User: The target is a DUF3263 domain-containing protein from Gordonia, possibly just one domain of it: MAERVDWSRERGAMLAFAMHWAPYGGGDPEDIWITFGISARTYFLRLQALLNQALPAGVDDDTWRRLQQLCADRLTTDPEVA

The starting binder is an antibody Fv: VH: QVQLQESGPGLVKPSETLSLTCTVSGGSISSGSSSWGWIRQPPGKGLEWIGSIEDEGNARYNPSLKSRVTISVDTSKNQFSLKMNSMTAADTAVYYCARYGVDLLGSARGFSGFLLGYWGQGTLVTVSS VL: QSALTQPPSVSGAPGQRVAISCTGSSANIGAGDYVHWYQQLPRTAPKLLIYGNSNRPSGVPDRFSGSQSGTSASLVITGLQPEDEADYFCQSYDRSLHAPVFGTGTKVTVL

A model of the two together, with the target as the first chain:
Amino acid sequence: MAERVDWSRERGAMLAFAMHWAPYGGGDPEDIWITFGISARTYFLRLQALLNQALPAGVDDDTWRRLQQLCADRLTTDPEVA
Amino acid sequence: QVQLQESGPGLVKPSETLSLTCTVSGGSISSGSSSWGWIRQPPGKGLEWIGSIEDEGNARYNPSLKSRVTISVDTSKNQFSLKMNSMTAADTAVYYCARYGVDLLGSARGFSGFLLGYWGQGTLVTVSS
Amino acid sequence: QSALTQPPSVSGAPGQRVAISCTGSSANIGAGDYVHWYQQLPRTAPKLLIYGNSNRPSGVPDRFSGSQSGTSASLVITGLQPEDEADYFCQSYDRSLHAPVFGTGTKVTVL
Repeated sequence: MAERVDWSRERGAMLAFAMHWAPYGGGDPEDIWITFGISARTYFLRLQALLNQALPAGVDDDTWRRLQQLCADRLTTDPEVA
Repeated sequence: QVQLQESGPGLVKPSETLSLTCTVSGGSISSGSSSWGWIRQPPGKGLEWIGSIEDEGNARYNPSLKSRVTISVDTSKNQFSLKMNSMTAADTAVYYCARYGVDLLGSARGFSGFLLGYWGQGTLVTVSS
Repeated sequence: QSALTQPPSVSGAPGQRVAISCTGSSANIGAGDYVHWYQQLPRTAPKLLIYGNSNRPSGVPDRFSGSQSGTSASLVITGLQPEDEADYFCQSYDRSLHAPVFGTGTKVTVL
């Protein structure tokens, strides 16, 4: 049963950015900084927290899981994020 | 709406250190994917970005000022601060604190290029002996 | 440090149209970095007017519009009003400086 999630505009922007850049490795640190004004590490930690919440309407499970995996990979293997 | 207010001395002697604090109200420094900045404007002149800090404590600085600037954050007081060493007459300016307007972006990436959505009222700092 | 170039001043009568150019380079606007516009009324802080080239935040009248092409951007004010008399600054991000850059500023005078 899907729970309705109230998204702040900040969280909506972060998800849109993540979905846009997912095919290209999830976003580079400079584009993250230009867009959000934070480090890539902070961005991916907050994205990971967002992705651990309920799946929003209109996003399929495969897309959500792919974002979760990409975020985990960036946090563990990317020296510019770690 | 988030509101920002600068506080600190209006007069600083040459070679001394400026210390300013920005108090945030109507929202939390640690509530989102936000960054907090300092900008200055010499009287009658343009705007210069000094630097910014995220609530995790990571700061970035204008390369031309980096050697003498420190920005810090105290999330328990909902404040962030500017320290600028070795002040000269050229540093006389109105100093603004600001917040990234990430909440203005909605669902669209790419509307940012350091979007400074919220500004304090500014505080004039005069460097004079 | 480079700045985005703006005309120092423009003027118009009430009800007229004025346009403010913002000229950058291949390192900023020409690299696809977005342009924001700030209005600064006399003795006040800058206030966000246009973001992401052409978007108006809530509370900004639709007589203000922005556009971008190539290495330049433009702010247009139609139906000019006395309260529009202010300084206007464009702002983008510069990839060579790794920092935001502001325009030189334009004073709008309402005749």

With residues numbered sequentially along each chain, where do the two meet?

Model: The site is mostly helical, with a loop at target G37, I38 and S39. VH covers that loop and neighbouring target W33 and F36, and forms salt bridges with target E10 and R46. VL meets target E30, D31, W33 and I34. Nothing here is measured in a lab: the structures are computed, and each effect is judged from the predicted interface.

User: Does VH Y100L, in CDR-H3, bring about stronger predicted binding than that of the starting sequence?

Model: No, predicted binding weakens sharply. The tyrosine rests against target F36 and G37, whereas with leucine the antibody cannot be placed reliably on the target. A branched side chain may be a poor substitute for a flat ring against the exposed backbone of a glycine. The start remains the parent sequence, meaning the best design so far, on which each step is made.

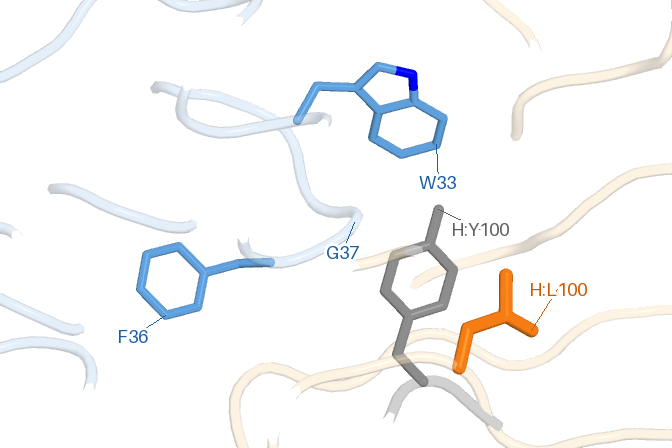
VH Y100L, with the old side chain in gray, the new one in orange, and target W33, F36 and G37 in blue. Here and below, any dashes link polar atoms that lie close in one sampled model; the text counts only contacts that most of the models share.

User: Does VH Y100D+G106D, both in CDR-H3, strengthen the modelled hold on the target?

Model: No, modelled binding gets weaker. Aspartate at VH 100 gives up the packing against target F36 and G37. VH G106 only grazes target A13, and its replacement forms a salt bridge with target R9, while VH V102 loses contact with target E10. The new charge pair apparently fails to offset the lost packing, though the two mutations cannot be judged separately. Neither is kept.

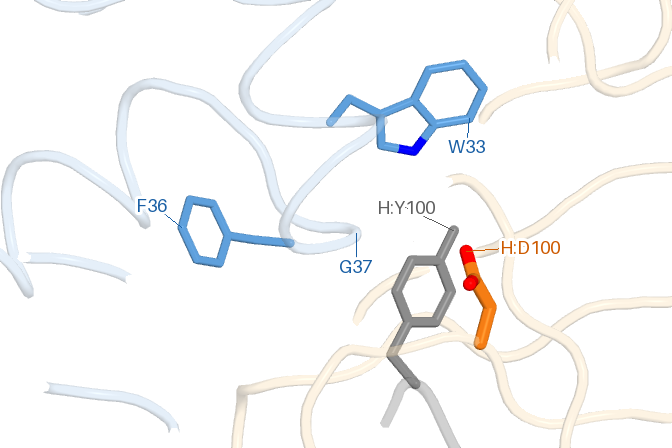
VH Y100D beside target W33, F36 and G37.

User: True or false: VH S35Q, in CDR-H1, would boost the predicted affinity.

Model: False; predicted affinity goes down steeply. The serine sits against target G37 and hydrogen-bonds to its backbone. The glutamine variant has no dependable binding arrangement, which suggests that there is too little room for a longer side chain so close to the target loop. The parent sequence stands.

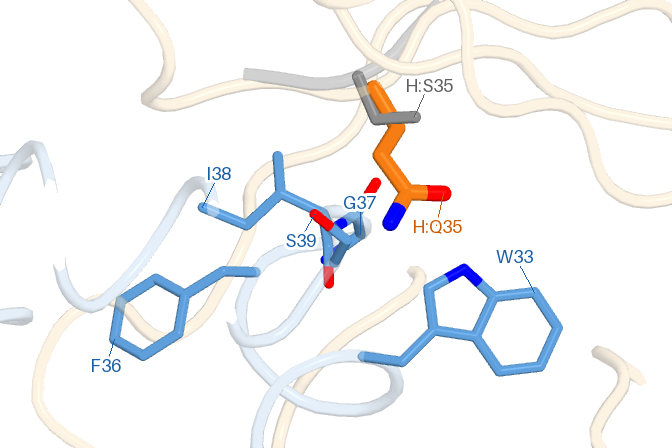
VH S35Q laid onto the earlier design's pose, with target W33 and F36 through S39.

User: Is it correct to say that VL R95Y, in CDR-L3, outperforms the parent sequence in computed binding?

Model: Incorrect; it is computed to underperform by a wide margin. The arginine forms a salt bridge with target D31, and with tyrosine the geometry of the complex becomes uncertain. A neutral ring cannot supply the positive charge that this acidic patch seems to need, so the arginine stays.

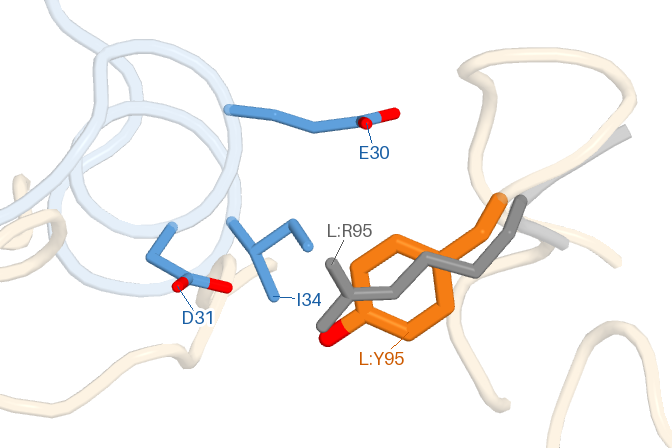
VL R95Y overlaid on the earlier design's pose, near target E30, D31 and I34.

User: Does VH G110P, in CDR-H3, bring about stronger predicted binding than that of the parent sequence?

Model: Yes, stronger binding is predicted. Neither the glycine nor the proline touches the target consistently at this step, so contacts do not explain the gain. Proline restricts backbone motion where glycine allows a great deal, and it may steady the loop in a useful shape. VH G110P joins the parent sequence.

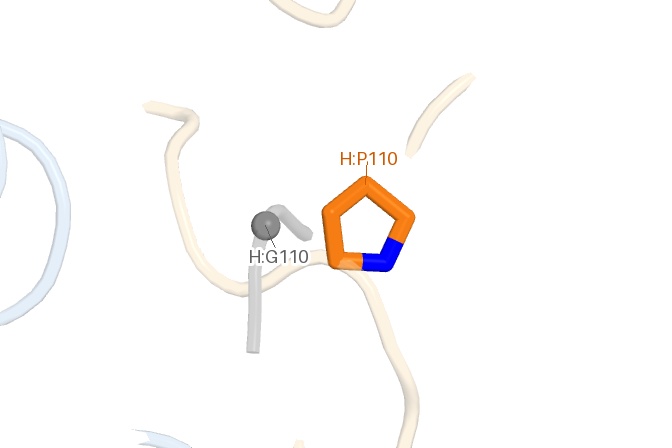
VH G110P, with no target residue close enough to be drawn.

User: Is VH D103Y, in the same loop, expected to strengthen how the binder holds on?

Model: No, binding is expected to get weaker. In the parent sequence, the aspartate makes a backbone hydrogen bond with target R9 and lies against target E10, despite their like charges. Tyrosine removes that repulsion but only brushes target R9. VH L104 gains packing against target A13, while VH V102 loses it against target E10. The lost contacts may matter more than the relief of charge, and the mutation is dropped.

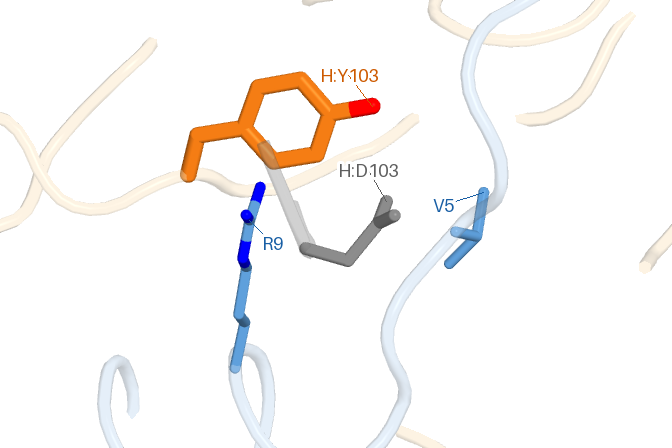
VH D103Y near target V5 and R9, with the old binder laid onto the new pose.

User: True or false: VL Y93G, in CDR-L3, would raise the modelled affinity.

Model: False; modelled affinity falls a long way. The tyrosine hydrogen-bonds to target E30 and nestles against target E30, W33 and I34. Glycine has no side chain for either job, which probably explains why no trustworthy placement emerges for the variant. The tyrosine is retained.

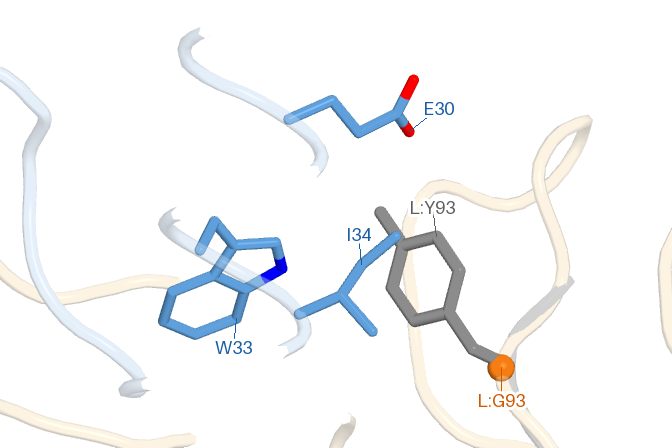
VL Y93G superposed on the earlier design's pose, with target E30, W33 and I34.

User: Is it correct that VH S107I, in CDR-H3, is predicted to outperform the parent sequence?

Model: Incorrect; it underperforms in predicted binding. The serine skims target G12 and A13, but isoleucine finds no lasting contact. Packing is also lost between VH V102 and target E10, and between VH F111 and target H20. The bulkier, branched residue may shift the loop without finding a hydrophobic partner of its own. It is not carried forward.

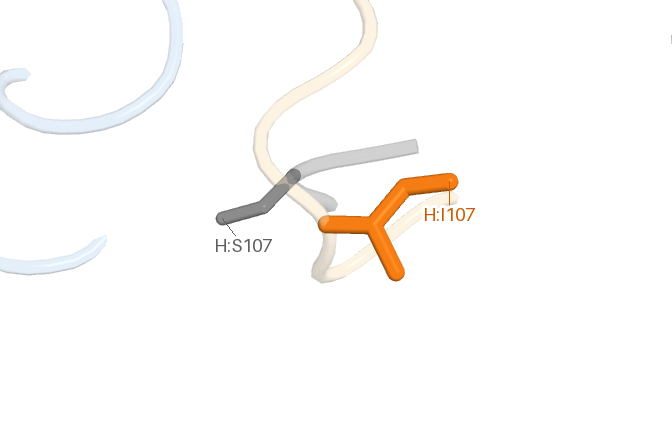
VH S107I, with the old binder laid onto the new pose and no target residue near enough to be drawn.

User: Does VH F114L, also in CDR-H3, give stronger computed binding than the parent sequence?

Model: No, computed binding weakens. The phenylalanine leans on target W33, and its backbone hydrogen-bonds to that of target I34. Leucine touches both residues but lacks the hydrogen bond. Elsewhere, VH N58 gains a hydrogen bond to target S39, and VH F111 loses contact with target H20. An aromatic ring may seat this stretch better against the tryptophan, and the parent sequence keeps it.

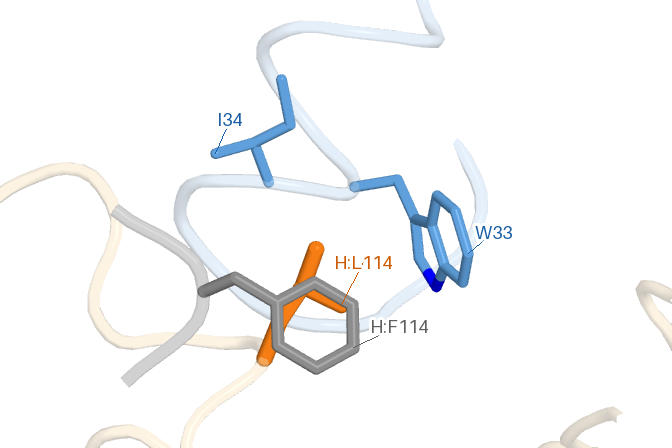
VH F114L beside target W33 and I34.

User: Does VH F114Y strengthen the predicted grip on the target?

Model: No, predicted binding stays roughly where it is. Tyrosine preserves both the packing against target W33 and the backbone bond with target I34, consistent with the ring being what counts. VH Y100 gains packing and a hydrogen bond at target T35, VH L105 meets target A13, and VH D103 no longer has its charge close to target E10. VH F111, however, loses target H20. These shifts bring no clear net benefit, so phenylalanine stays.

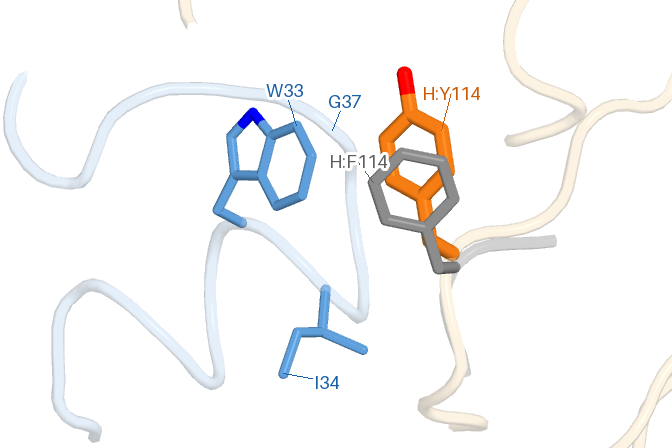
VH F114Y with target W33, I34 and G37.

User: True or false: VL Y93L would boost the expected affinity.

Model: False; expected affinity drops heavily. With leucine in place of the tyrosine that contacts target E30, W33 and I34, the complex has no well-defined arrangement. Leucine is hydrophobic but offers neither a broad ring nor a hydroxyl for target E30, so greasy bulk alone seems insufficient. The parent sequence is unchanged.

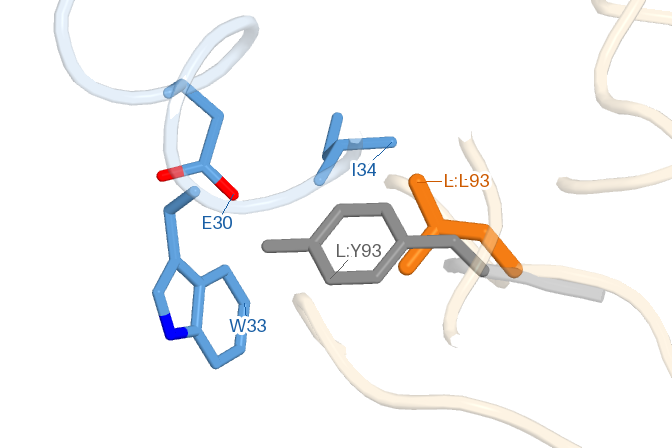
VL Y93L next to target E30, W33 and I34.

User: Is it correct to say that VL Y93S outperforms the parent sequence in modelled binding?

Model: Incorrect; its modelled binding is far poorer, and its position on the target is again unresolved. Serine has a hydroxyl, but is probably too short to reach target E30 or cover target W33 and I34 as tyrosine does. Together with glycine and leucine, it suggests that this position needs a large ring, perhaps with its polar tip as well. VL Y93 stays.

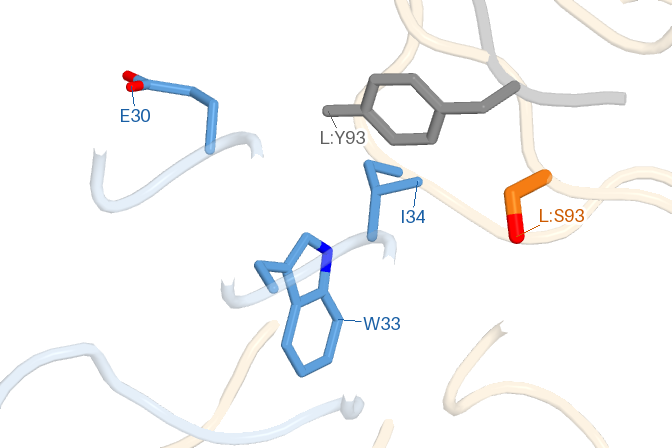
VL Y93S facing target E30, W33 and I34.

User: With VH G110P now in place, does VH Y100L bring about stronger predicted binding?

Model: No, predicted binding weakens here too. This time the complex can be interpreted: leucine makes no stable target contact, where tyrosine lies against target F36 and G37. VH S35 also loses its packing against target G37, as does VH V102 against target E10. The ring may therefore help to position its neighbours. The mutation is again set aside.

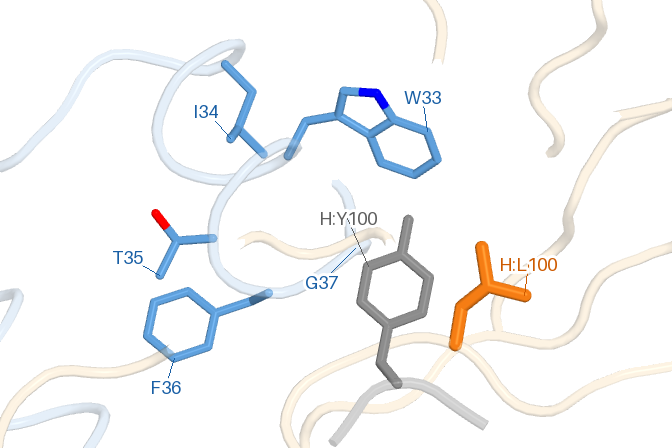
VH Y100L alongside target W33, I34, T35, F36 and G37.

User: Does VH S33I, in CDR-H1, strengthen the computed hold on the target?

Model: Yes, it strengthens computed binding. Serine makes only glancing contact with target E10 and R46. Isoleucine fits against target E10, M14, F36 and I38 and makes a backbone hydrogen bond with target E10, while VH P110 now reaches target H20. The likely reason is that a larger nonpolar side chain covers a hydrophobic patch that serine leaves open. VH S33I enters the parent sequence alongside VH G110P.

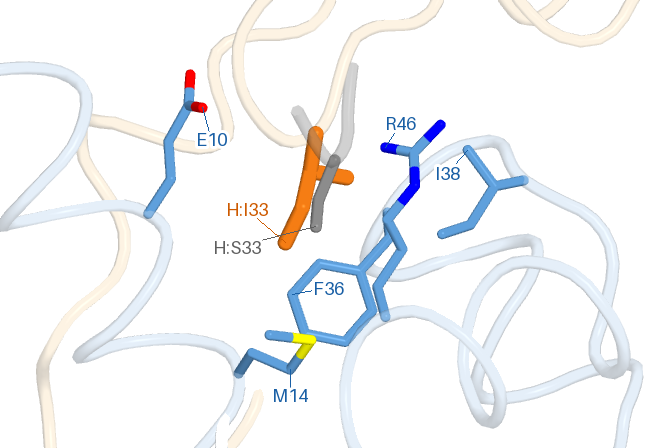
VH S33I among target E10, M14, F36, I38 and R46.

User: True or false: VH S35G+Y100H would boost the predicted affinity.

Model: True, predicted affinity goes up. At VH 35, the serine's contacts with target G37 give way to a hydrogen bond between the backbones of the glycine and target F36. At VH 100, tyrosine in the parent sequence rests on target G37, while histidine rests on both target W33 and G37. VH I33 adds packing against target R46, VH S52 meets target W33, and the charge of VH D103 is no longer close to target E10.

Glycine may allow a closer approach while histidine keeps a flat ring in a smaller form. Neither is tested alone, so the credit belongs to the pair, and both are carried forward.

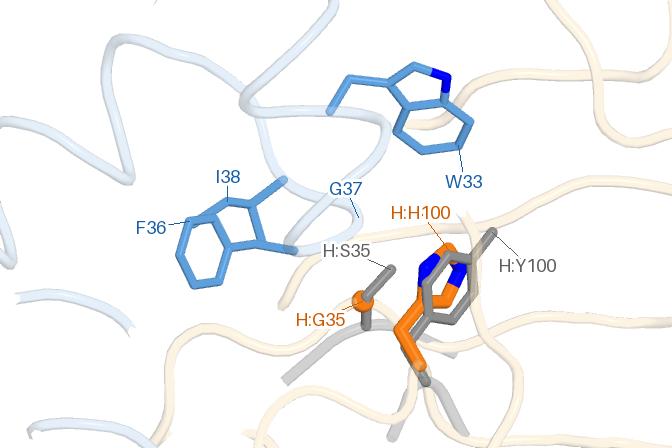
VH S35G+Y100H with target W33, F36, G37 and I38.

User: Is it correct that VH S34L, in CDR-H1, is expected to bind better than the parent sequence?

Model: Incorrect; it is expected to bind much less well. The serine hydrogen-bonds to target E10, and the leucine variant yields no convincing complex. Leucine's side chain cannot make that bond and may crowd the glutamate, even though a hydrophobic residue suits the position next door. Serine is kept.

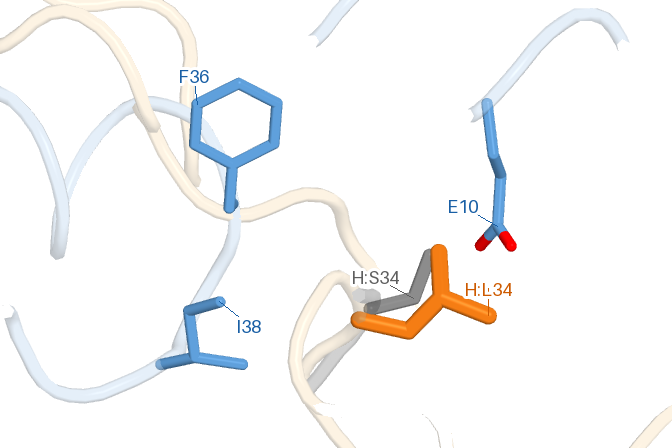
VH S34L laid onto the earlier design's pose, near target E10, F36 and I38.

User: Which design comes out best overall?

Model: The one carrying VH S33I+S35G+Y100H+G110P, with VL unchanged. It is predicted to bind far better than the start, and its interface is modelled with confidence.

Its sequence is: VH: QVQLQESGPGLVKPSETLSLTCTVSGGSISSGISGWGWIRQPPGKGLEWIGSIEDEGNARYNPSLKSRVTISVDTSKNQFSLKMNSMTAADTAVYYCARHGVDLLGSARPFSGFLLGYWGQGTLVTVSS VL: QSALTQPPSVSGAPGQRVAISCTGSSANIGAGDYVHWYQQLPRTAPKLLIYGNSNRPSGVPDRFSGSQSGTSASLVITGLQPEDEADYFCQSYDRSLHAPVFGTGTKVTVL

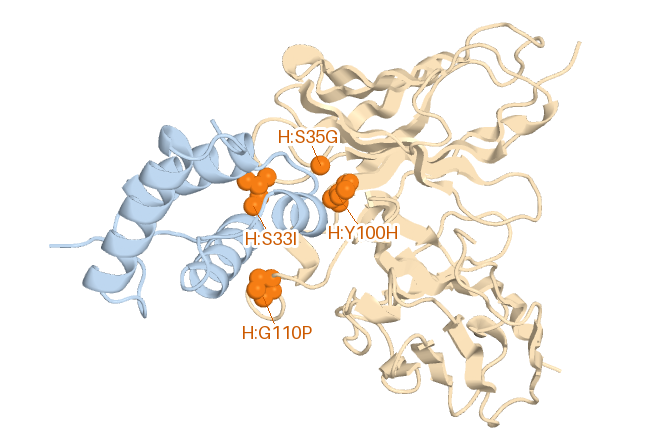
The whole final complex, with the target in pale blue, the binder in pale orange and the side chains that differ from the start as orange spheres.

User: What does this target want from a binder?

Model: The predictions favor a hydrophobic side chain at VH 33 against target M14, F36 and I38, a small hydrogen-bond donor at VH 34 for target E10, and very little bulk at VH 35. They favor a flat ring at VH 100 over target G37, with histidine doing well when paired with VH G35. At VH 114, either phenylalanine or tyrosine suits target W33. Proline is preferred at VH 110, possibly for loop shape, and lies against target F17 in the final model.

On VL, they favor Y93 against target E30, W33 and I34, and the positive charge of R95 opposite target D31. The final model also pairs VH R99 with target E10, VH D55 and E56 with target R46, and VH E54 with target S39 and T42, although no step tests those positions.

The predictions argue against larger side chains at VH 34, 35 and 107, against replacing the rings at VH 100, VH 114 or VL 93 with nonaromatic residues, and against tyrosine at VH 103 or VL 95. Added hydrophobic bulk appears to help where the target offers a nonpolar patch with room to receive it.